Side-chain recognition at the N-terminal hotdog domain of an acyl-ACP thioesterase

A surface that mixes nonpolar side chains with arginines poses a problem of balance: a partner must cover hydrocarbon without leaving charged groups cut off from water and unpaired. Such a site lies on the target here, an acyl-ACP thioesterase N-terminal hotdog domain-containing protein from Planctomycetia.

Target sequence: MAVVFTRTFRVPDEDIDRQQHVNNVAFVRYVQDTAVAHWRAIAPADMQAAFTWVVRRHEIDYLRPGLPGDELEARTWVGEPSAATWERFTEISRPADGQLLVKCRTVWVLLDATTLRPRRVDARMTDLLGGGETPAE

Starting minibinder, 75 residues: GEEEELDKNENGENYLEMMAREARRRVRRLGKPVTRDELREVIAGVVREQLPYVDPSSQAFKNMVELIFEEYLAQ

In silico complex, binder last:
């Protein structure tokens, strides 16, 4: 069963550029905020204390512009881990018209929170996040 | 192993070294000497940006700032 985390939010006015579109950099922040919210909602306190994540790579498709006052839905799930990395997928859409605005693949590196050294993703982490499945609609 | 390979960027720096270097870059942009407390504030900014999963109010956050602070001084 695919595990999908969903977060909804209104576009803040400060994220709107002079062309009346959501700034492209703001979408990167929405993607990261959604990943953080997912982790904080599901990871046990000891795991959050022992580990953190750093971004290695964002791959972002900007498909349609976000607009002033938009209510957006971010859906996120993980793919397969590889050593100390884990890919995460995020889609940001506008429910009002059903449009997909952004597709993103992010590669996160798991770090030991005490040393900031990479650590291998293990079975406990895999069980928690349910990686490797495409989300159900 | 693979963890060691991931612990180096294209310049041969691990994440700790990379964050200390970024803090140094930001201090240089200020164009003036900084106190040790001001340096910690710069480092805290780096941690908030690069480690978004860490709660800024947590002891872990404070420990990471000190770890990077010591690396900064060692460079």
């Amino acid at each position: 069963m695919a595990v999908v985390f969903t977060r909804t939010f209104r576009v803040p006015d400060e994220d709107i550029d002079r062309q009346q579109h959501v700034n492209n950099v703001a979408f990167v922040r929405y993607v990261q905020d959604t990943a953080v919210a997912h982790w904080r909602a599901i990871a046990p306190a000891d795991m959050q204390a022992a580990f953190t994540w750093v971004v290695r790579r964002h791959e972002i498709d900007y498909l349609r512009p976000g607009l002033p006052g938009d209510e957006l839905e971010a859906r996120t799930w993980v793919g397969e881990p590889s050593a100390a990395t884990w890919e995460r997928f995020t889609e940001i859409s506008r429910p009002a018209d059903g449009q997909l605005l952004v597709k993103c693949r992010t590669v996160w590196v798991l770090l030991d929170a005490t040393t900031l050294r990479p650590r291998r993703v293990d079975a406990r982490m895999t069980d928690l996040l349910g990686g490797g499945e495409t989300p159900a609609e | 192993g693979e963890e060691e390979e991931l612990d180096k960027n294209e310049n041969g720096e691990n994440y700790l070294e990379m964050m200390a270097r970024e803090a140094r870059r930001r201090v240089r942009r200020l164009g003036k000497p900084v106190t040790r407390d001001e340096l910690r504030e710069v480092i805290a900014g780096v941690v908030r940006e690069q480690l978004p999963y860490v709660d800024p109010s947590s002891q872990a956050f404070k420990n990471m700032v000190e770890l990077i602070f010591e690396e900064y001084l060692a460079q």

All structures are computer models, and all binding effects are predicted from them rather than measured.

At the start, the binder's first helix lies against target Ala84, Thr85 and the loop from Arg117 to Arg120. Its second and fourth helices meet target residues including Val54, Leu111 and Leu116, while its loop from Leu51 to Val54 reaches a target helix and the neighbouring strands. Each variant is compared with the template, the best design up to that point.

Variant 1. The binder takes tryptophan in place of Glu3, a first-helix residue salt-bridged to target Arg120, and isoleucine in place of Leu51, which rests on target Val54. With both swaps made, predicted binding falls. The model cannot place the binder reliably, so the new contacts are unknown. Either the loss of the acid or the altered branching in the loop could be responsible.

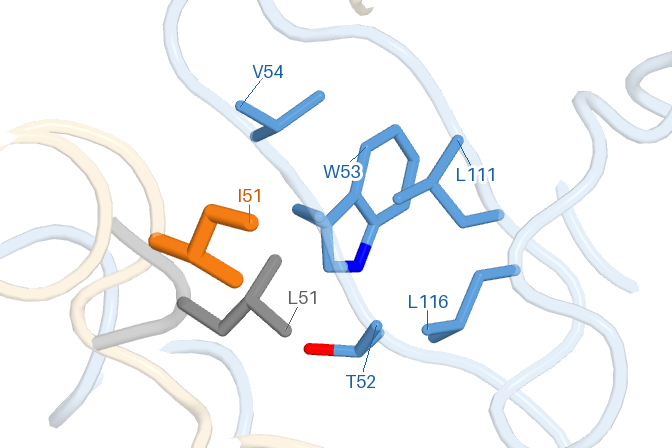
Isoleucine (orange) in place of binder Leu51 (gray), with target residues including Val54, Leu111 and Leu116 in blue. Here and below, any dashes link polar atoms that lie close in one sampled model; the discussion ignores those that don't recur across predictions.

Variant 2. Glutamate in place of Asp7, the first helix's partner for target Arg117 and Pro118, comes with glutamate in place of binder Val54, which touches target Thr52. Grafting the pair onto the template loosens its modelled grip. Glu54 hydrogen-bonds to Thr52, but Glu7 loses the salt bridge and only grazes another patch, around target Ala84. The lost ion pair is a plausible cause, though the swaps are not separated.

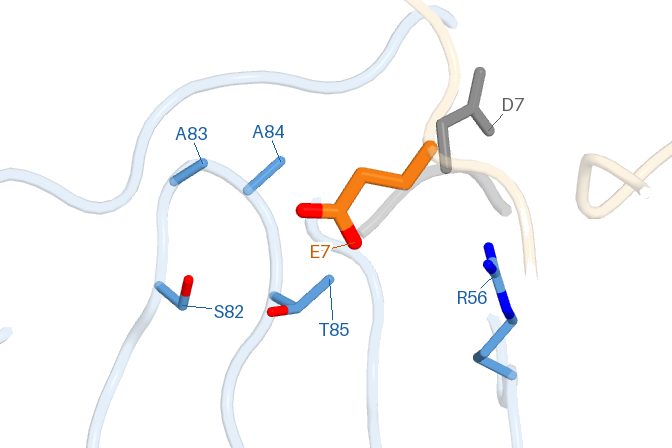
Glutamate in place of binder Asp7 near target Arg56, Ala84 and Thr85, with the old binder overlaid on the new pose.

Variant 3. A single swap puts tyrosine in place of Asp7, removing the binder's charge opposite target Arg117. The variant is predicted to underperform the template. No dependable arrangement emerges, but a neutral ring cannot form the aspartate's salt bridge, which may account for the decline.

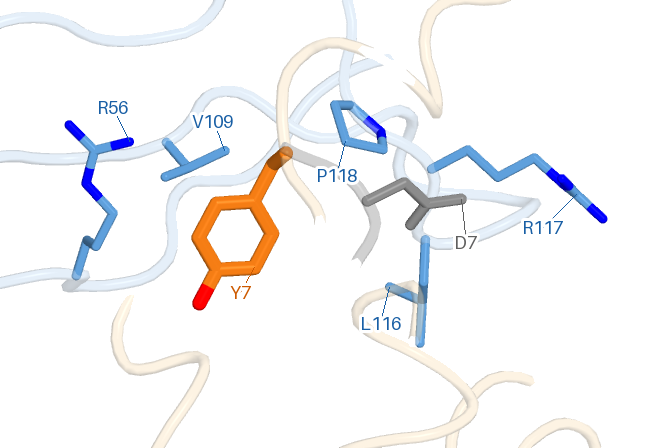
Tyrosine in place of binder Asp7, with target Arg56, Arg117 and Pro118.

Variant 4. The second helix receives glutamate in place of Met19, which only brushes target Leu116. Introduced into the binder, this swap severely compromises the computed affinity. The binding geometry is uncertain. Presumably a carboxylate is costly so near a leucine, where it would shed water without gaining a partner.

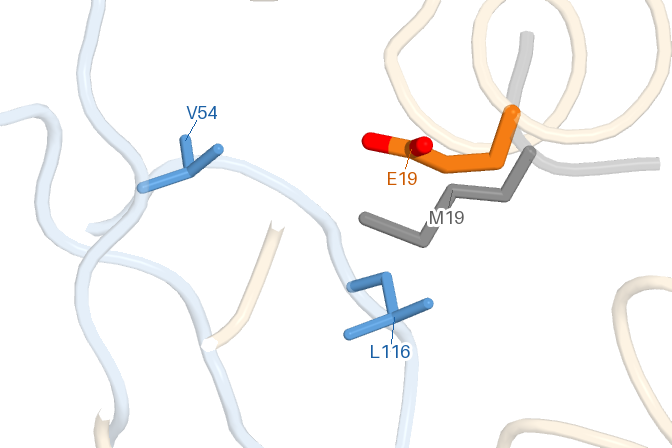
Glutamate in place of binder Met19, with target Val54 and Leu116.

Variant 5. The same helix takes leucine in place of Tyr15, whose ring covers target Val54, Leu111 and Pro118. With leucine present, predicted binding stays about level, and the template is retained. Leu15 keeps Val54 and Leu111 but gives up Pro118, while binder Glu3 and Leu51 add contacts with target Arg120 and Leu116, respectively. These gains may offset the loss, and the ring appears dispensable.

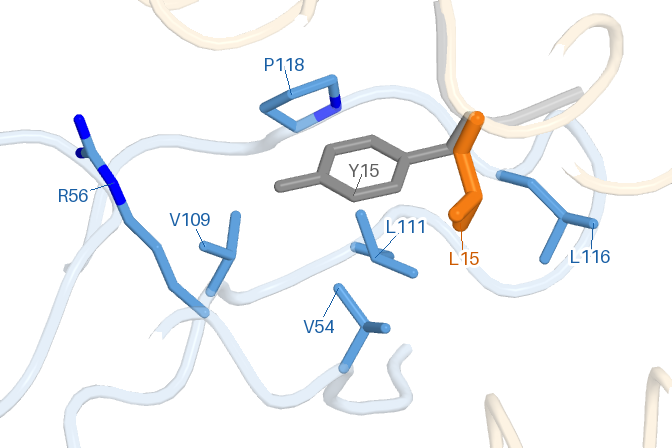
Leucine in place of binder Tyr15, with target Val54, Leu111 and Pro118.

Variant 6. The binder loop carries methionine in place of Tyr53, which occupies a pocket formed by target Ala35, Val36, Trp39, Trp53 and Trp108. Grafting it onto the template improves the predicted grip, and Met53 is carried forward. Methionine touches the same residues, and binder Glu3 settles against target Arg120. A flexible thioether may suit this nonpolar lining, although the contacts alone do not explain the gain.

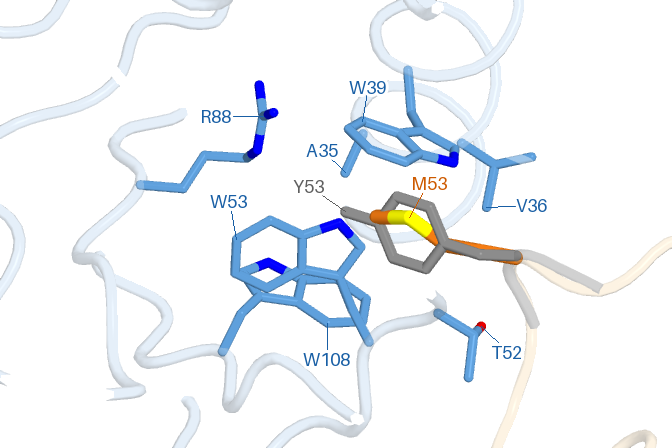
Methionine in place of binder Tyr53, among target Val36, Trp39, Trp53 and Trp108.

Variant 7. The fourth helix takes asparagine in place of Leu67, which lies on target Thr115 and Leu116. Set against the template, the variant underperforms in the prediction. Asn67 hydrogen-bonds to the backbone of target Thr114, but the leucine's packing disappears and binder Ile68 also leaves Leu116. The polar bond seems poor compensation for the lost hydrophobic cover.

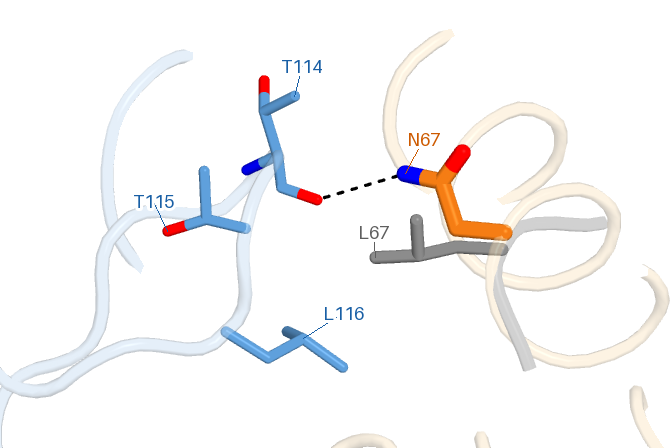
Asparagine in place of binder Leu67, beside target Thr114, Thr115 and Leu116.

Variant 8. Arginine in place of Met19 puts a positive charge where the binder lightly touches target Leu116. The swap gives a compromised predicted affinity. Arg19 merely skims target Val54, and binder Glu3 loses its packing against target Arg120. Together with the glutamate result, this suggests that the nonpolar patch disfavours charge of either sign.

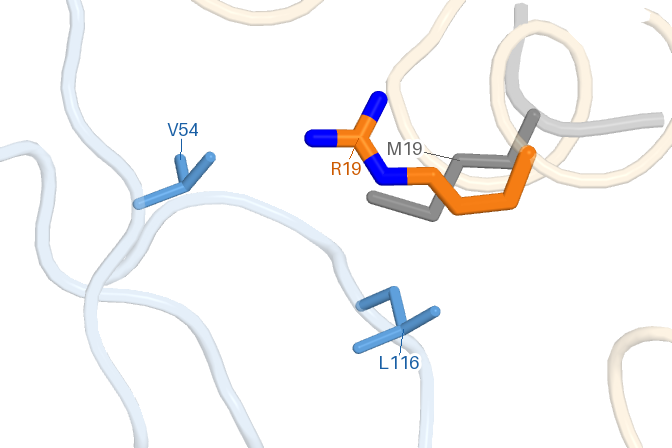
Arginine in place of binder Met19, with target Val54 and Leu116.

Variant 9. Glutamate in place of Asp7, the partner of target Arg117, is combined with aspartate in place of Met53, the binder's occupant of the tryptophan-lined pocket. With both present, modelled binding falls steeply. Glu7 makes no salt bridge. Asp53 forms hydrogen bonds with target Arg40, Thr52 and the Trp53 backbone, but abandons Ala35, Trp39 and Trp108. Poor filling of the pocket probably compounds the damage at the first helix.

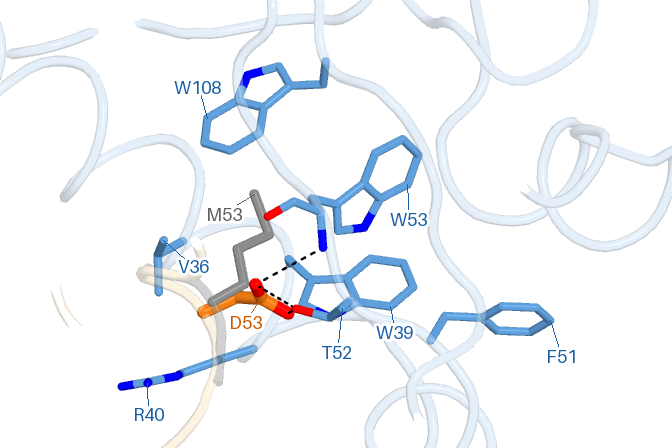
Aspartate in place of binder Met53, with target Val36, Arg40, Thr52 and Trp53.

Variant 10. The binder loop receives glutamate in place of Pro52, which nestles against target Gln32, Val36 and Trp108. This graft is expected to loosen the template's grip. Glu52 hydrogen-bonds to Gln32 and, through its backbone, to target Arg40, but no longer covers Val36 or Trp108. Proline likely supplies both a nonpolar face and a useful restraint on the loop.

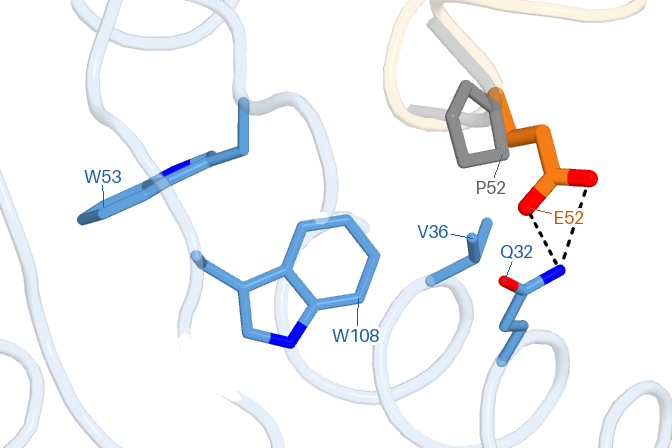
Glutamate in place of binder Pro52, with target Gln32, Val36 and Trp108.

Variant 11. Threonine in place of Asn14, a binder loop residue just within reach of target Arg117, accompanies phenylalanine in place of Met19, which grazes target Leu116. The pair is predicted to outperform the template, and both swaps are kept. Phe19 packs against target Val54 and Leu116, whereas Thr14 has no persistent target contact, and binder Glu3 and Asp7 lose some packing on their arginines. Added nonpolar burial is the likelier explanation, but neither swap is tested alone.

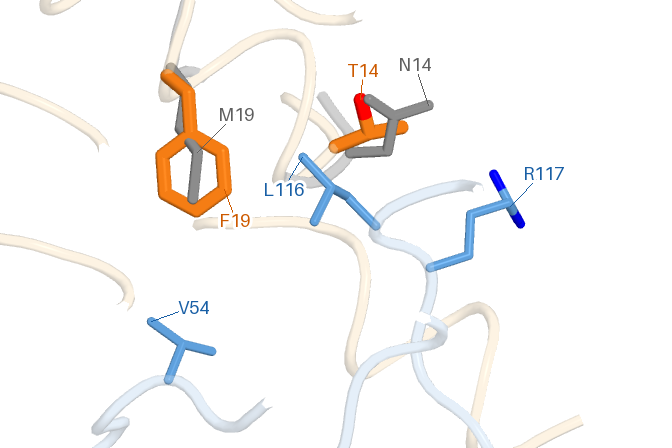
Phenylalanine in place of binder Met19 and threonine in place of binder Asn14, with target Val54, Leu116 and Arg117.

Variant 12. The binder takes phenylalanine in place of Asp7, still paired with target Arg117, and glutamate in place of Leu51, still on target Val54. Together they give a greatly compromised computed affinity. The complex is too uncertain for contacts to be read. Removing a charge from an ion pair and adding one beside a valine may both be costly.

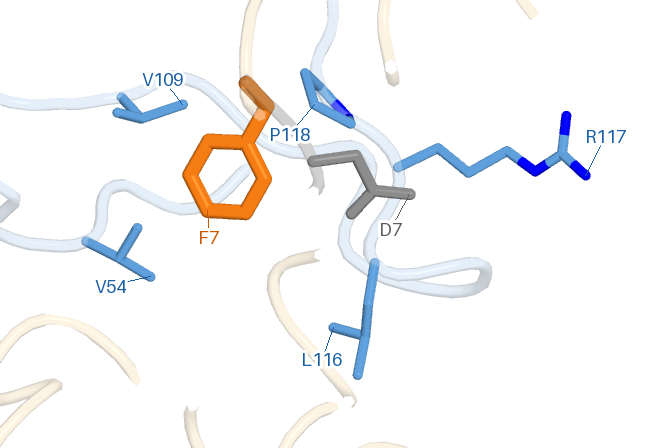
Phenylalanine in place of binder Asp7, with target Leu116, Arg117 and Pro118.

Variant 13. Threonine goes in place of binder Val54, which leans on target Thr52 and hydrogen-bonds through its backbone to target Arg40. With this swap, predicted binding rises, and the variant becomes the template. Thr54 keeps the backbone bond and gains a hydrogen bond to Thr52. Being nearly the shape of valine, it probably supplies a polar partner without disturbing the loop. Glutamate also bonds to Thr52 in variant 2, where the second swap obscures its effect.

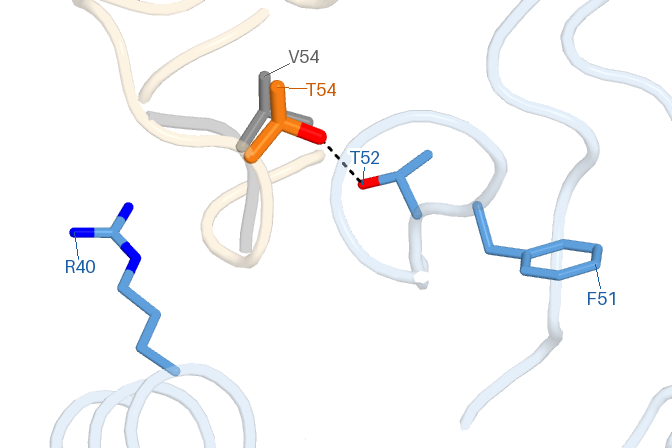
Threonine in place of binder Val54, with target Arg40, Phe51 and Thr52.

Variant 14. Phenylalanine in place of Met53 returns a binder ring to the pocket around target Trp39 and Trp108. In predicted standing it roughly matches the template, which keeps methionine. Phe53 meets the same pocket residues, while binder Tyr15 gains target Val109 and binder Glu3 loses target Pro118. A ring evidently fits, hinting that tyrosine's drawback is its hydroxyl, although the two rings are tested on different templates.

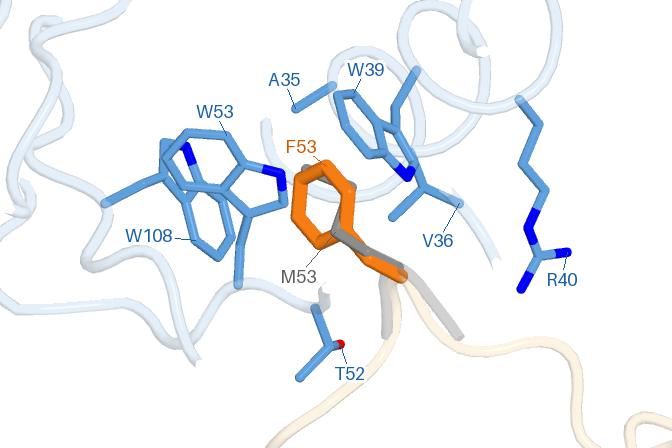
Phenylalanine in place of binder Met53, among target Val36, Trp39, Trp53 and Trp108.

Variant 15. Asparagine in place of Leu51 sets an amide where the binder loop touches target Val54. Grafted onto the template, it greatly loosens the modelled grip. Asn51 trades that contact for a hydrogen bond to target Thr52. Binder Pro52 loses its backbone bond to target Arg40, and binder Met64 parts from target Ala113. The leucine may therefore help seat its neighbours as well as cover the valine.

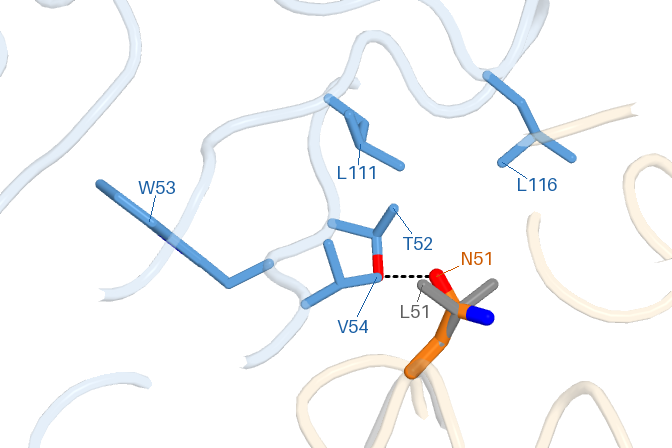
Asparagine in place of binder Leu51, with target Thr52, Trp53 and Val54.

Variant 16. Phenylalanine in place of Leu51 offers target Val54 a larger nonpolar partner. In the binder, this swap gives a sharply reduced predicted affinity. The ring lies on target Thr52, Leu111 and Leu116 instead of Val54, and binder Phe19 loses its hold on Leu116. The two rings appear to compete for one surface, so shape seems to matter alongside hydrophobicity.

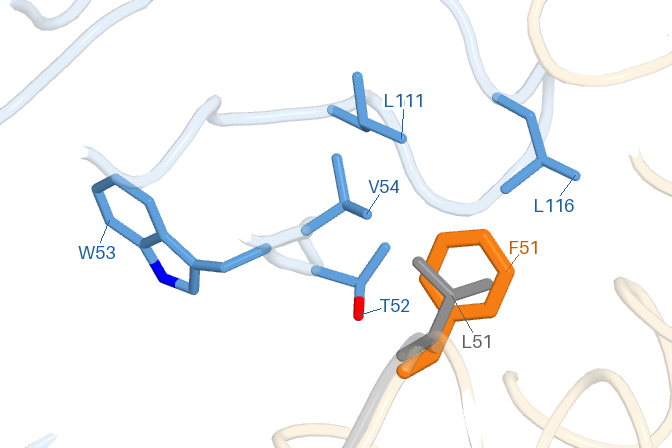
Phenylalanine in place of binder Leu51, with target Thr52, Val54, Leu111 and Leu116.

Variant 17. Tryptophan in place of Met53 enlarges the binder side chain lodged between target Ala35, Val36 and the pocket's tryptophans. With the indole installed, computed binding falls a long way. It touches the same pocket residues, but binder Pro52 loses target Trp108 and binder Met64 loses target Thr52. Its bulk probably pushes the surrounding interface apart.

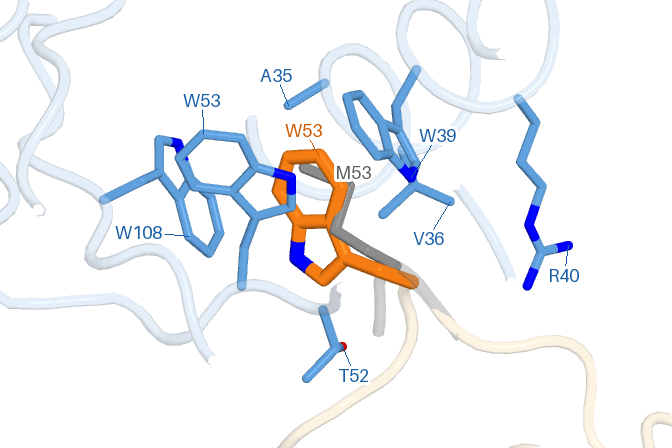
Tryptophan in place of binder Met53, among target Trp39, Thr52, Trp53 and Trp108.

The best design overall is variant 13, which carries Thr14, Phe19, Met53 and Thr54. It is predicted to bind far better than the start, and its interface is modelled with confidence.

Final sequence: GEEEELDKNENGETYLEMFAREARRRVRRLGKPVTRDELREVIAGVVREQLPMTDPSSQAFKNMVELIFEEYLAQ

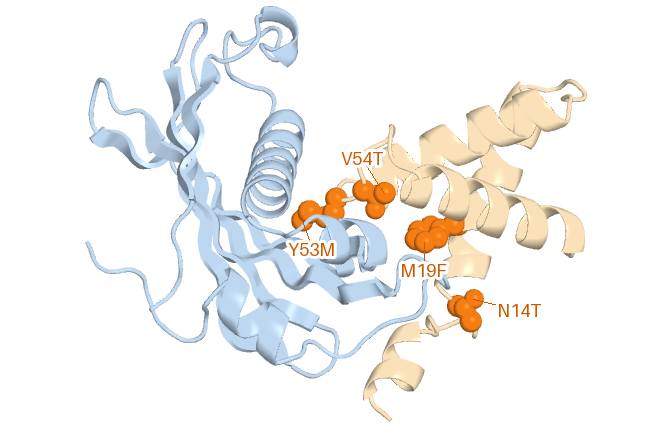
The whole final complex, with the target pale blue, the binder pale orange and the side chains that differ from the start as orange spheres.

The predictions favour a binder whose central loop is closely fitted and largely nonpolar. Position 51 prefers leucine against target Val54, position 52 proline against target Val36 and Trp108, and position 53 methionine or phenylalanine in the tryptophan-lined pocket. Threonine at binder position 54 adds a hydrogen bond to target Thr52.

Around this loop, the models favour hydrophobic cover for target Val54, Leu111 and Leu116. The binder provides it with tyrosine or leucine at 15, leucine at 67 and phenylalanine at 19, the last tested only alongside Thr14. Binder Asp7 is best kept opposite target Arg117 and, on weaker evidence, Glu3 opposite target Arg120.

The predictions argue against charge at binder position 19, excess bulk at 51 or 53, and polar swaps at 51, 52, 53 or 67. At this site, a new hydrogen bond appears worthwhile only when the main nonpolar contacts survive it.